The target is the ribonuclease VapC from Neisseriaceae, possibly a single domain of it: MKYLLDTNTISHIFKKNPIATAHLVNQPREHIAVSSVAFAEICYGLAKKPEATTLQRTAQLFFQQVQILPFNQDIAQSYGTFRAHLEKTGKNLSPLDMMIAAHADSLGLILVSNDQAFHQIDGLQVVDWTIAV

The starting design is a 67-residue minibinder: SNNLTIAELERKMDVLADQQHAYFPLMMEYSLAGDFARSQRSKNRALEKHRQFMRALRQKEAKEAAQ

Here is the predicted structure of the unmutated complex.
């Protein structure tokens, strides 16, 4: 595994962003991971739109191709340390964004996001799949 | 061609993006069915449309920079 996708990147892929989709299709599927936290947010968005049958099918196909990584006990402990450190330095991220960032950092994965807020985090590798290569 | 207006390039980009997106579910469906040859062809067709999209985008950016 190499990349952990955030919720917004997955949304761009589902919404036909041609640059994000090209980045995805250029990767072996075994390189692509999604945090169970981001998966939960996508599941919430799908539950709000039960009649969006094309979106539902696209999401079904996508999540059968990629690794959904559990936010397990070890990741949760790392998140606690990670968040406490960020708050001491005055960094402003939502708790869900901190969970996804901690998940990527704990596993040594590259976070895929177009949210510039993640660049506040020293040592976290972040790439933006909405920007062409 | 090189003489398209910004508006014409934007329309071309929209069409190419739609064409690229049409191959994405096919690529995934063929892969899940074990038809890796058709999955690879769908992937290659998506990437061909993406290259055309990127050429149109670069042409649009060059015209915008010249204004």

The site on VapC is mostly helical. One stretch runs from I13 to R29 and includes the loop residue K16, another runs from R57 to Q65, and A132 lies near the end of the chain. All structures here, and all gains, losses and ties in binding, are computed rather than measured. Each variant is made from the parent sequence, meaning the best design so far. The starting design has no reliable modelled placement on the target.

## Variant 1: E29D

E29D shortens an acidic side chain in the binder's first helix, whose contacts in the parent sequence are unknown. Relative to the parent, the variant is predicted to bind worse. It too lacks a dependable placement, so no contact explains the loss, and the change is dropped.

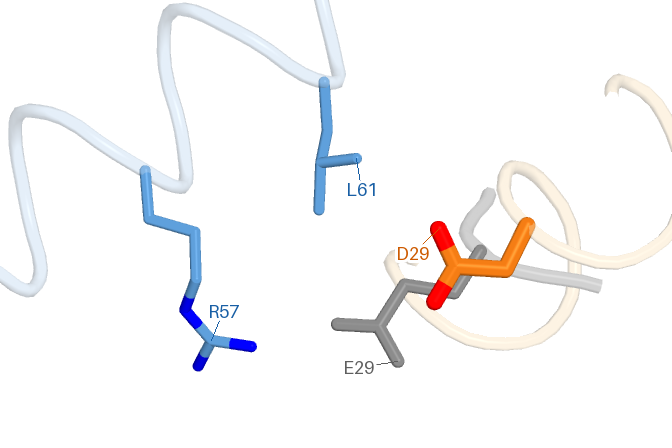
E29D near target R57 and L61, with the old side chain gray, the new one orange and target residues blue. These views use one predicted model apiece and draw its polar contacts as dashes; the description keeps to bonds found in a majority of the models.

## Variant 2: E29R and L32I

E29R reverses that charge, and L32I moves the branch of a nearby leucine closer to the backbone. Neither old residue has known contacts. Taken together, the changes appear to disfavor predicted binding. The complex remains unresolved and the two effects cannot be separated, so the starting design stays the parent.

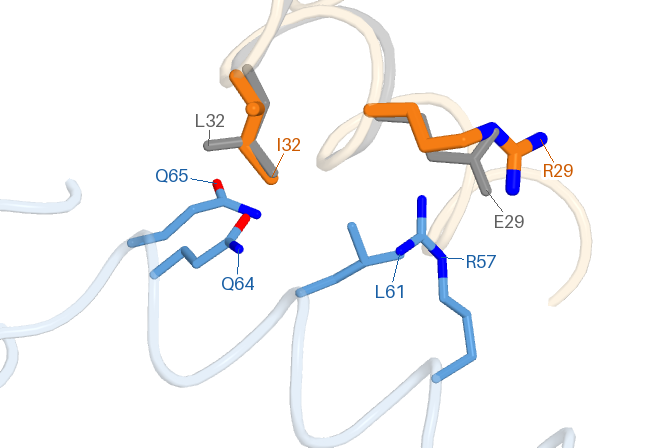
L32I and E29R with target R57, L61, Q64 and Q65.

## Variant 3: L32I and F53W

L32I is now paired with F53W, which enlarges an aromatic ring in the second helix. Again, the old residues have no established partners. After these changes, the predicted affinity is higher, and both are carried forward.

A definite complex emerges, with binder I32 against target Q64 and Q65, and binder W53 against target P18 and I19. Holding both stretches of the site may be what settles the binder, though neither change can be credited alone.

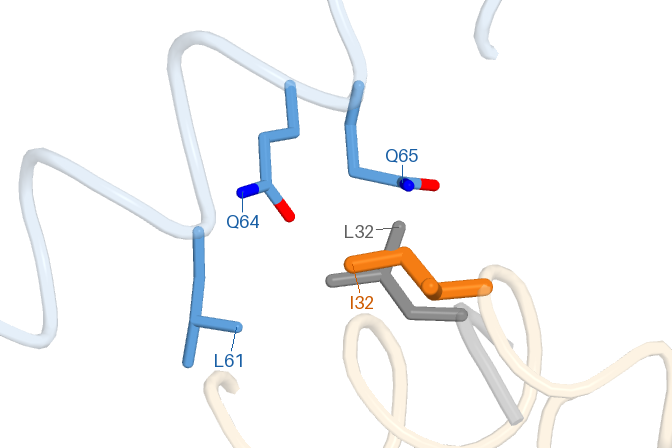
L32I with target L61, Q64 and Q65.

## Variant 4: L47F

L47F puts an aromatic ring in place of a second-helix leucine that rests against target V25 and N26. Relative to the parent sequence, this variant is expected to bind worse and is set aside. The binder's placement becomes uncertain, perhaps because a rigid ring fits poorly where leucine sits.

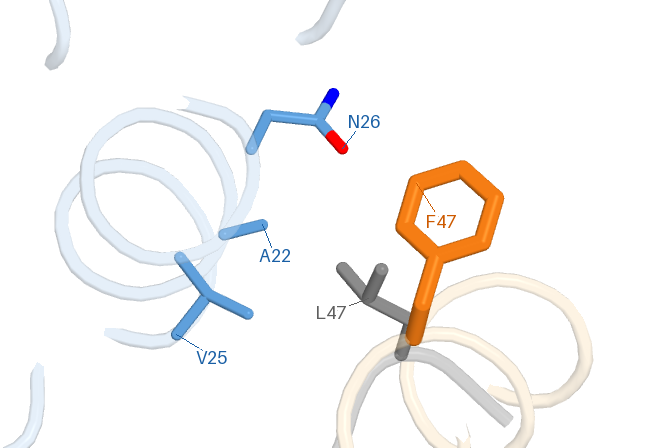
L47F with target A22, V25 and N26.

## Variant 5: H50F

H50F replaces a second-helix histidine that lies against target P18, I19 and A22 and hydrogen-bonds to the backbone of P18. Taken on its own, the change appears to favor binding strongly in the model, and it joins the parent sequence.

F50 keeps all these neighbors without the hydrogen bond, and binder Q20 gains contact with target T21. Proline, isoleucine and alanine form a nonpolar patch, which plausibly suits phenylalanine better than a polar ring that must shed water to bind.

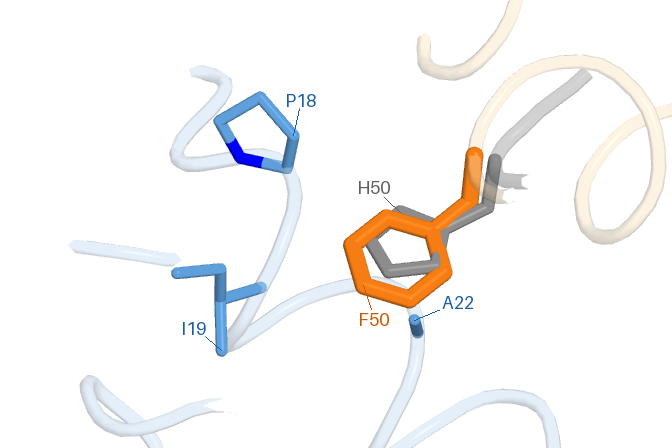
H50F with target P18, I19 and A22.

## Variant 6: M28A

M28A trims a first-helix methionine that reaches target L61, F62 and Q65. After this change, the computed affinity is lower, so methionine stays.

A28 still meets L61 and Q65 but loses F62. Binder F24 shifts toward target L61 and F62, leaving target I13, L24 and T58. The long side chain seems both to fill space and to keep its aromatic neighbor in position.

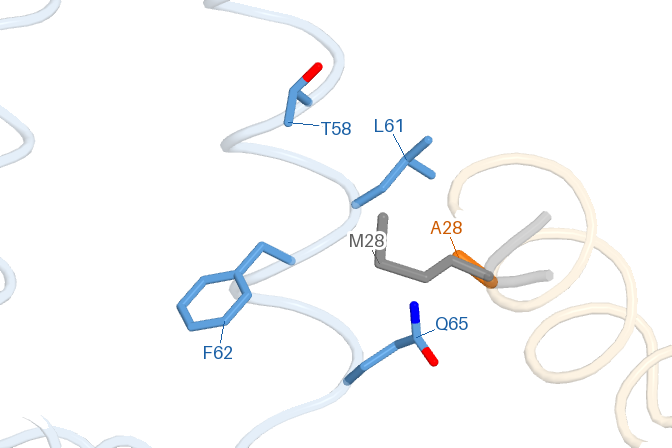
M28A with target T58, L61, F62 and Q65.

## Variant 7: I32V and F50M

I32V shortens the residue touching target Q64, while F50M puts a flexible chain in place of the ring covering target P18, I19 and A22. Relative to the parent sequence, the variant is predicted to bind much worse and is discarded. No trustworthy complex remains. Reduced nonpolar coverage is a possible cause, at either position or both.

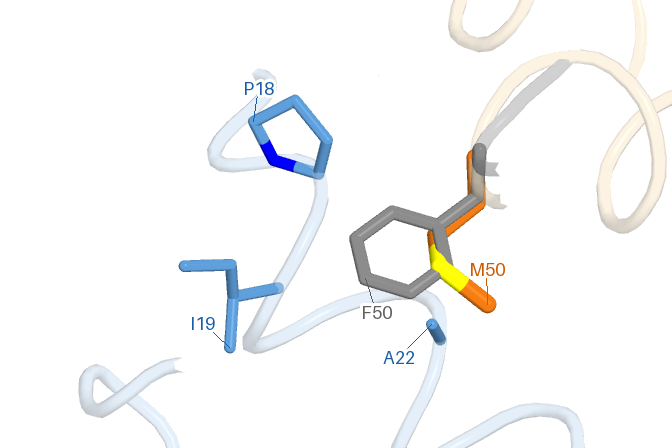
F50M with target P18, I19 and A22.

## Variant 8: K43F and F50M

K43F replaces a second-helix lysine lying against target V25, and F50M again removes the ring from the P18 patch. Taken together, they appear to disfavor predicted binding strongly, and neither is kept. The binder loses its defined position. Suspicion falls on F50M, shared with the previous variant, but K43F may also contribute.

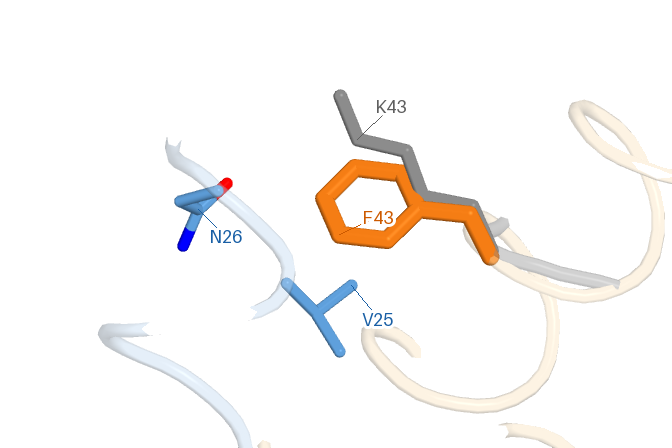
K43F with target V25 and N26, the variant laid onto the parent's pose.

## Variant 9: Q40R

Q40R adds a positive charge in the second helix, where glutamine makes no consistent contact with VapC. After the change, the expected affinity is lower, and the parent stands.

R40 finds no lasting partner either. Target V25 loses contact with binder K43 and gains it with binder F24. The effect may be indirect, since these shifts do not clearly explain it.

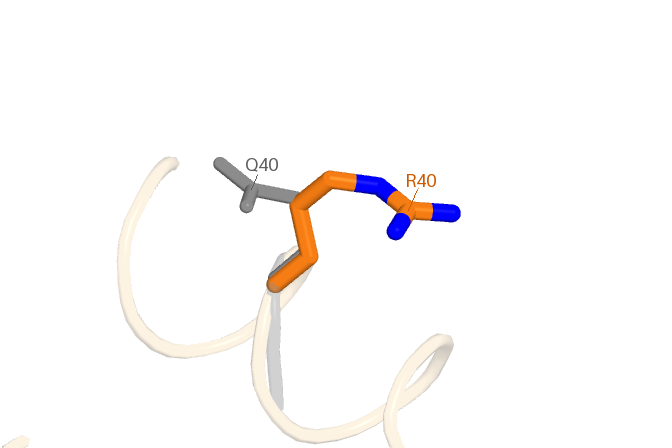
Q40R, with no target residue close enough to be drawn.

## Variant 10: F50L

F50L exchanges the ring on target P18, I19 and A22 for a smaller, branched hydrocarbon. Relative to the parent sequence, this variant is expected to bind much worse, so F50 remains.

The model can no longer place the binder with confidence. Because the change stands alone, it suggests that nonpolar character is insufficient here and that the patch needs a broad, flat face.

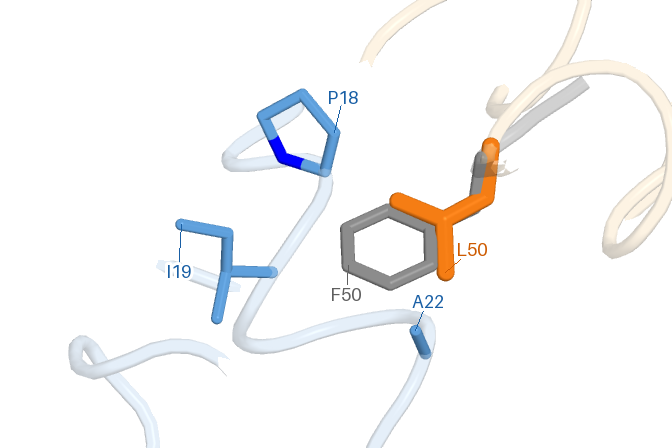
F50L with target P18, I19 and A22.

## Variant 11: F50E and W53H

F50E introduces an acid and W53H a smaller, polar ring, replacing aromatics that share target P18 and I19. Taken together, the changes appear to disfavor binding strongly in the model and are rejected. The arrangement of the complex becomes unclear. Burying a charge against nonpolar residues should be costly, although the share due to W53H is unknown.

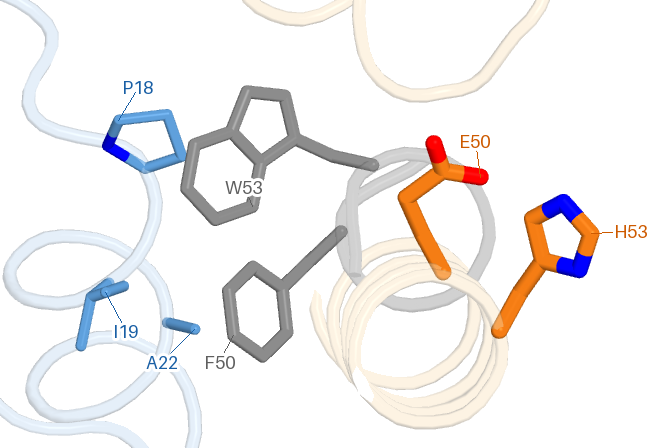
F50E and W53H with target P18, I19 and A22, the variant laid onto the parent's pose.

## Variant 12: K43Y and L47K

K43Y replaces the lysine beside target V25, and L47K puts a charge in place of the leucine touching target A22, V25 and N26. After these changes, the predicted affinity is far lower, and the parent is unchanged. No dependable docking survives. Lysine may be a poor cover for alanine and valine, or tyrosine may crowd the site.

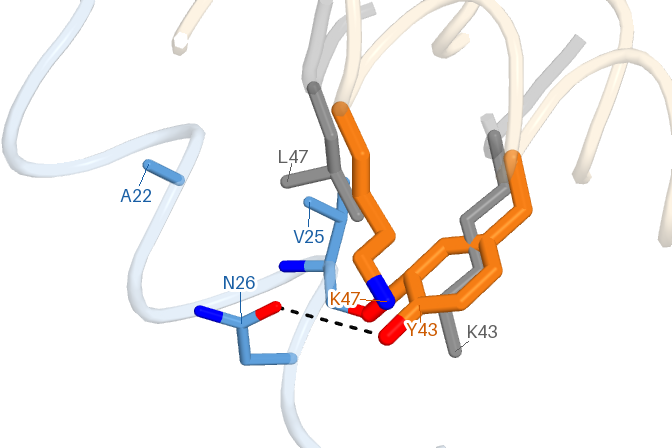
K43Y and L47K with target A22, V25 and N26.

## Variant 13: Q20M

Q20M replaces a first-helix glutamine that touches target P18 and T21 and hydrogen-bonds to the P18 backbone. Relative to the parent sequence, the variant is predicted to bind better, and it becomes the new parent.

M20 retains P18 and T21 and also reaches A22, while binder F24 gains target T21 and V25. As at position 50, wider or better nonpolar contact seems to outweigh a hydrogen bond to P18.

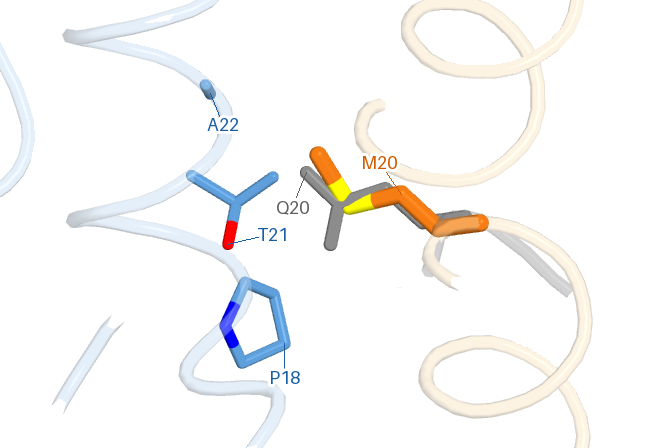
Q20M with target P18, T21 and A22.

## Variant 14: L47F

L47F returns on the current parent, where leucine meets target A22, V25 and N26. Taken on its own, it appears to disfavor predicted binding strongly, and leucine is retained.

This time the complex holds and F47 touches the same residues, so the contacts do not explain the loss. Losses on two different parents suggest that the ring's shape or bulk is unsuitable here.

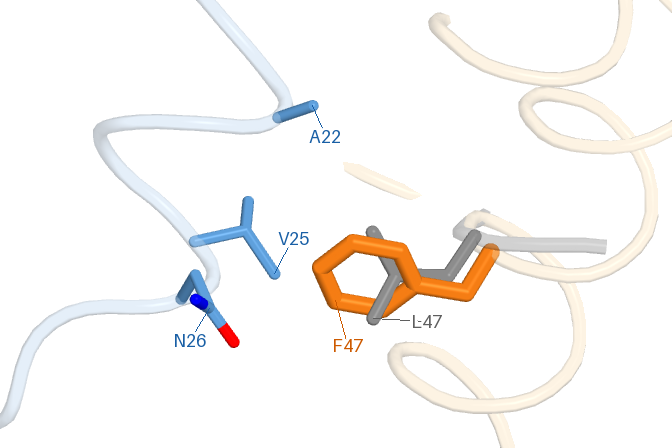
L47F with target A22, V25 and N26.

## Variant 15: H21D and M28W

H21D replaces a first-helix histidine that touches target K16 and T21 and hydrogen-bonds to the backbone of target I13. M28W enlarges the residue against target L61, F62 and Q65. After these changes, the computed affinity is far lower, and both are dropped.

The binder's position is now uncertain. Tryptophan may overfill the space, or aspartate may fail to replace the histidine's interactions.

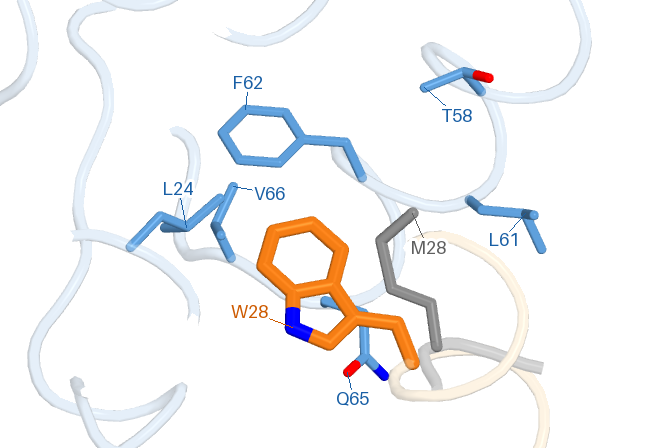
M28W with target L24, T58, L61, F62, Q65 and V66, the variant laid onto the parent's pose.

## Variant 16: F24M and F50L

F24M removes a first-helix ring nestled among target I13, T21, L24, V25 and T58, and F50L removes the ring on target P18, I19 and A22. Relative to the parent sequence, the variant is predicted to bind much worse and is not kept. No convincing complex forms. F50L alone did this earlier, so little can be concluded about F24M.

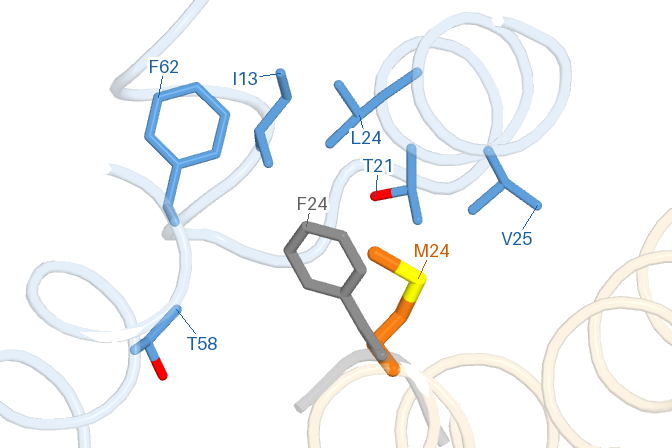
F24M with target I13, T21, L24, V25, T58 and F62.

## Variant 17: P25V

P25V replaces a proline within the first helix that only grazes target L61. Taken on its own, the change appears to favor binding in the model and is carried forward.

The new valine just brushes target T58 and L61. Binder S31 gains a hydrogen bond to target R29, while binder H21 loses its bond to the I13 backbone and binder F24 leaves T58. Valine restores a backbone NH that proline lacks, so the gain may come from a more regular helix rather than direct contact.

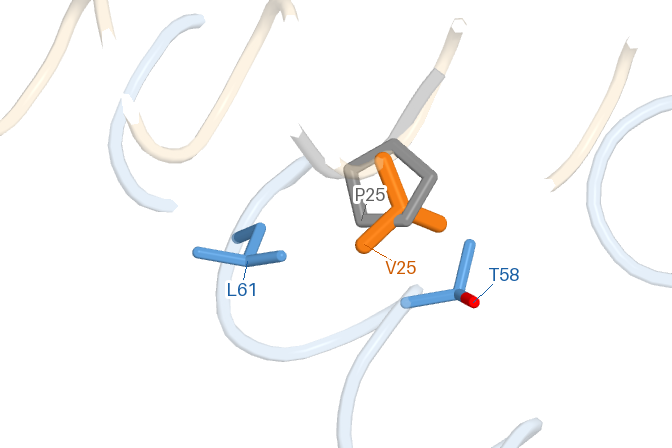
P25V with target T58 and L61.

## The resulting design

Variant 17 is the best overall, carrying Q20M, P25V, L32I, H50F and F53W. It is predicted to bind far better than the starting design, with a confidently modelled interface: SNNLTIAELERKMDVLADQMHAYFVLMMEYSIAGDFARSQRSKNRALEKFRQWMRALRQKEAKEAAQ

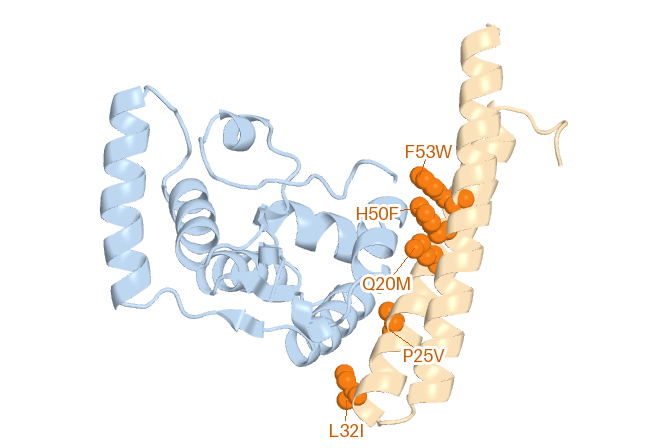
The whole final complex, with the target pale blue, the binder pale orange and side chains that differ from the start as orange spheres.

## What VapC asks of a binder

The predictions favor nonpolar coverage of target P18, I19 and A22. The clearest preference is for phenylalanine at binder position 50, flanked by methionine at 20 and by tryptophan at 53, the latter gained only alongside I32. Leucine at 47 suits target A22, V25 and N26.

Along the first helix, binder F24 sits among target I13, T21, L24 and V25. Position 28 favors methionine's reach to target L61 and F62, I32 covers target L61, Q64 and Q65, and position 25 favors valine over proline.

Polar contacts surround this core. Binder D18 and E29 form salt bridges with target K16 and R57, and binder H21, S31 and K43 hydrogen-bond to target T58, R29 and the V25 backbone, respectively. Their individual worth is not established.

The predictions argue against losing the aromatic ring at 50, placing phenylalanine at 47, trimming 28 to alanine, shortening 29 to aspartate or putting arginine at 40. They also favor giving up hydrogen bonds to the P18 backbone when a well-shaped nonpolar side chain can cover that patch instead.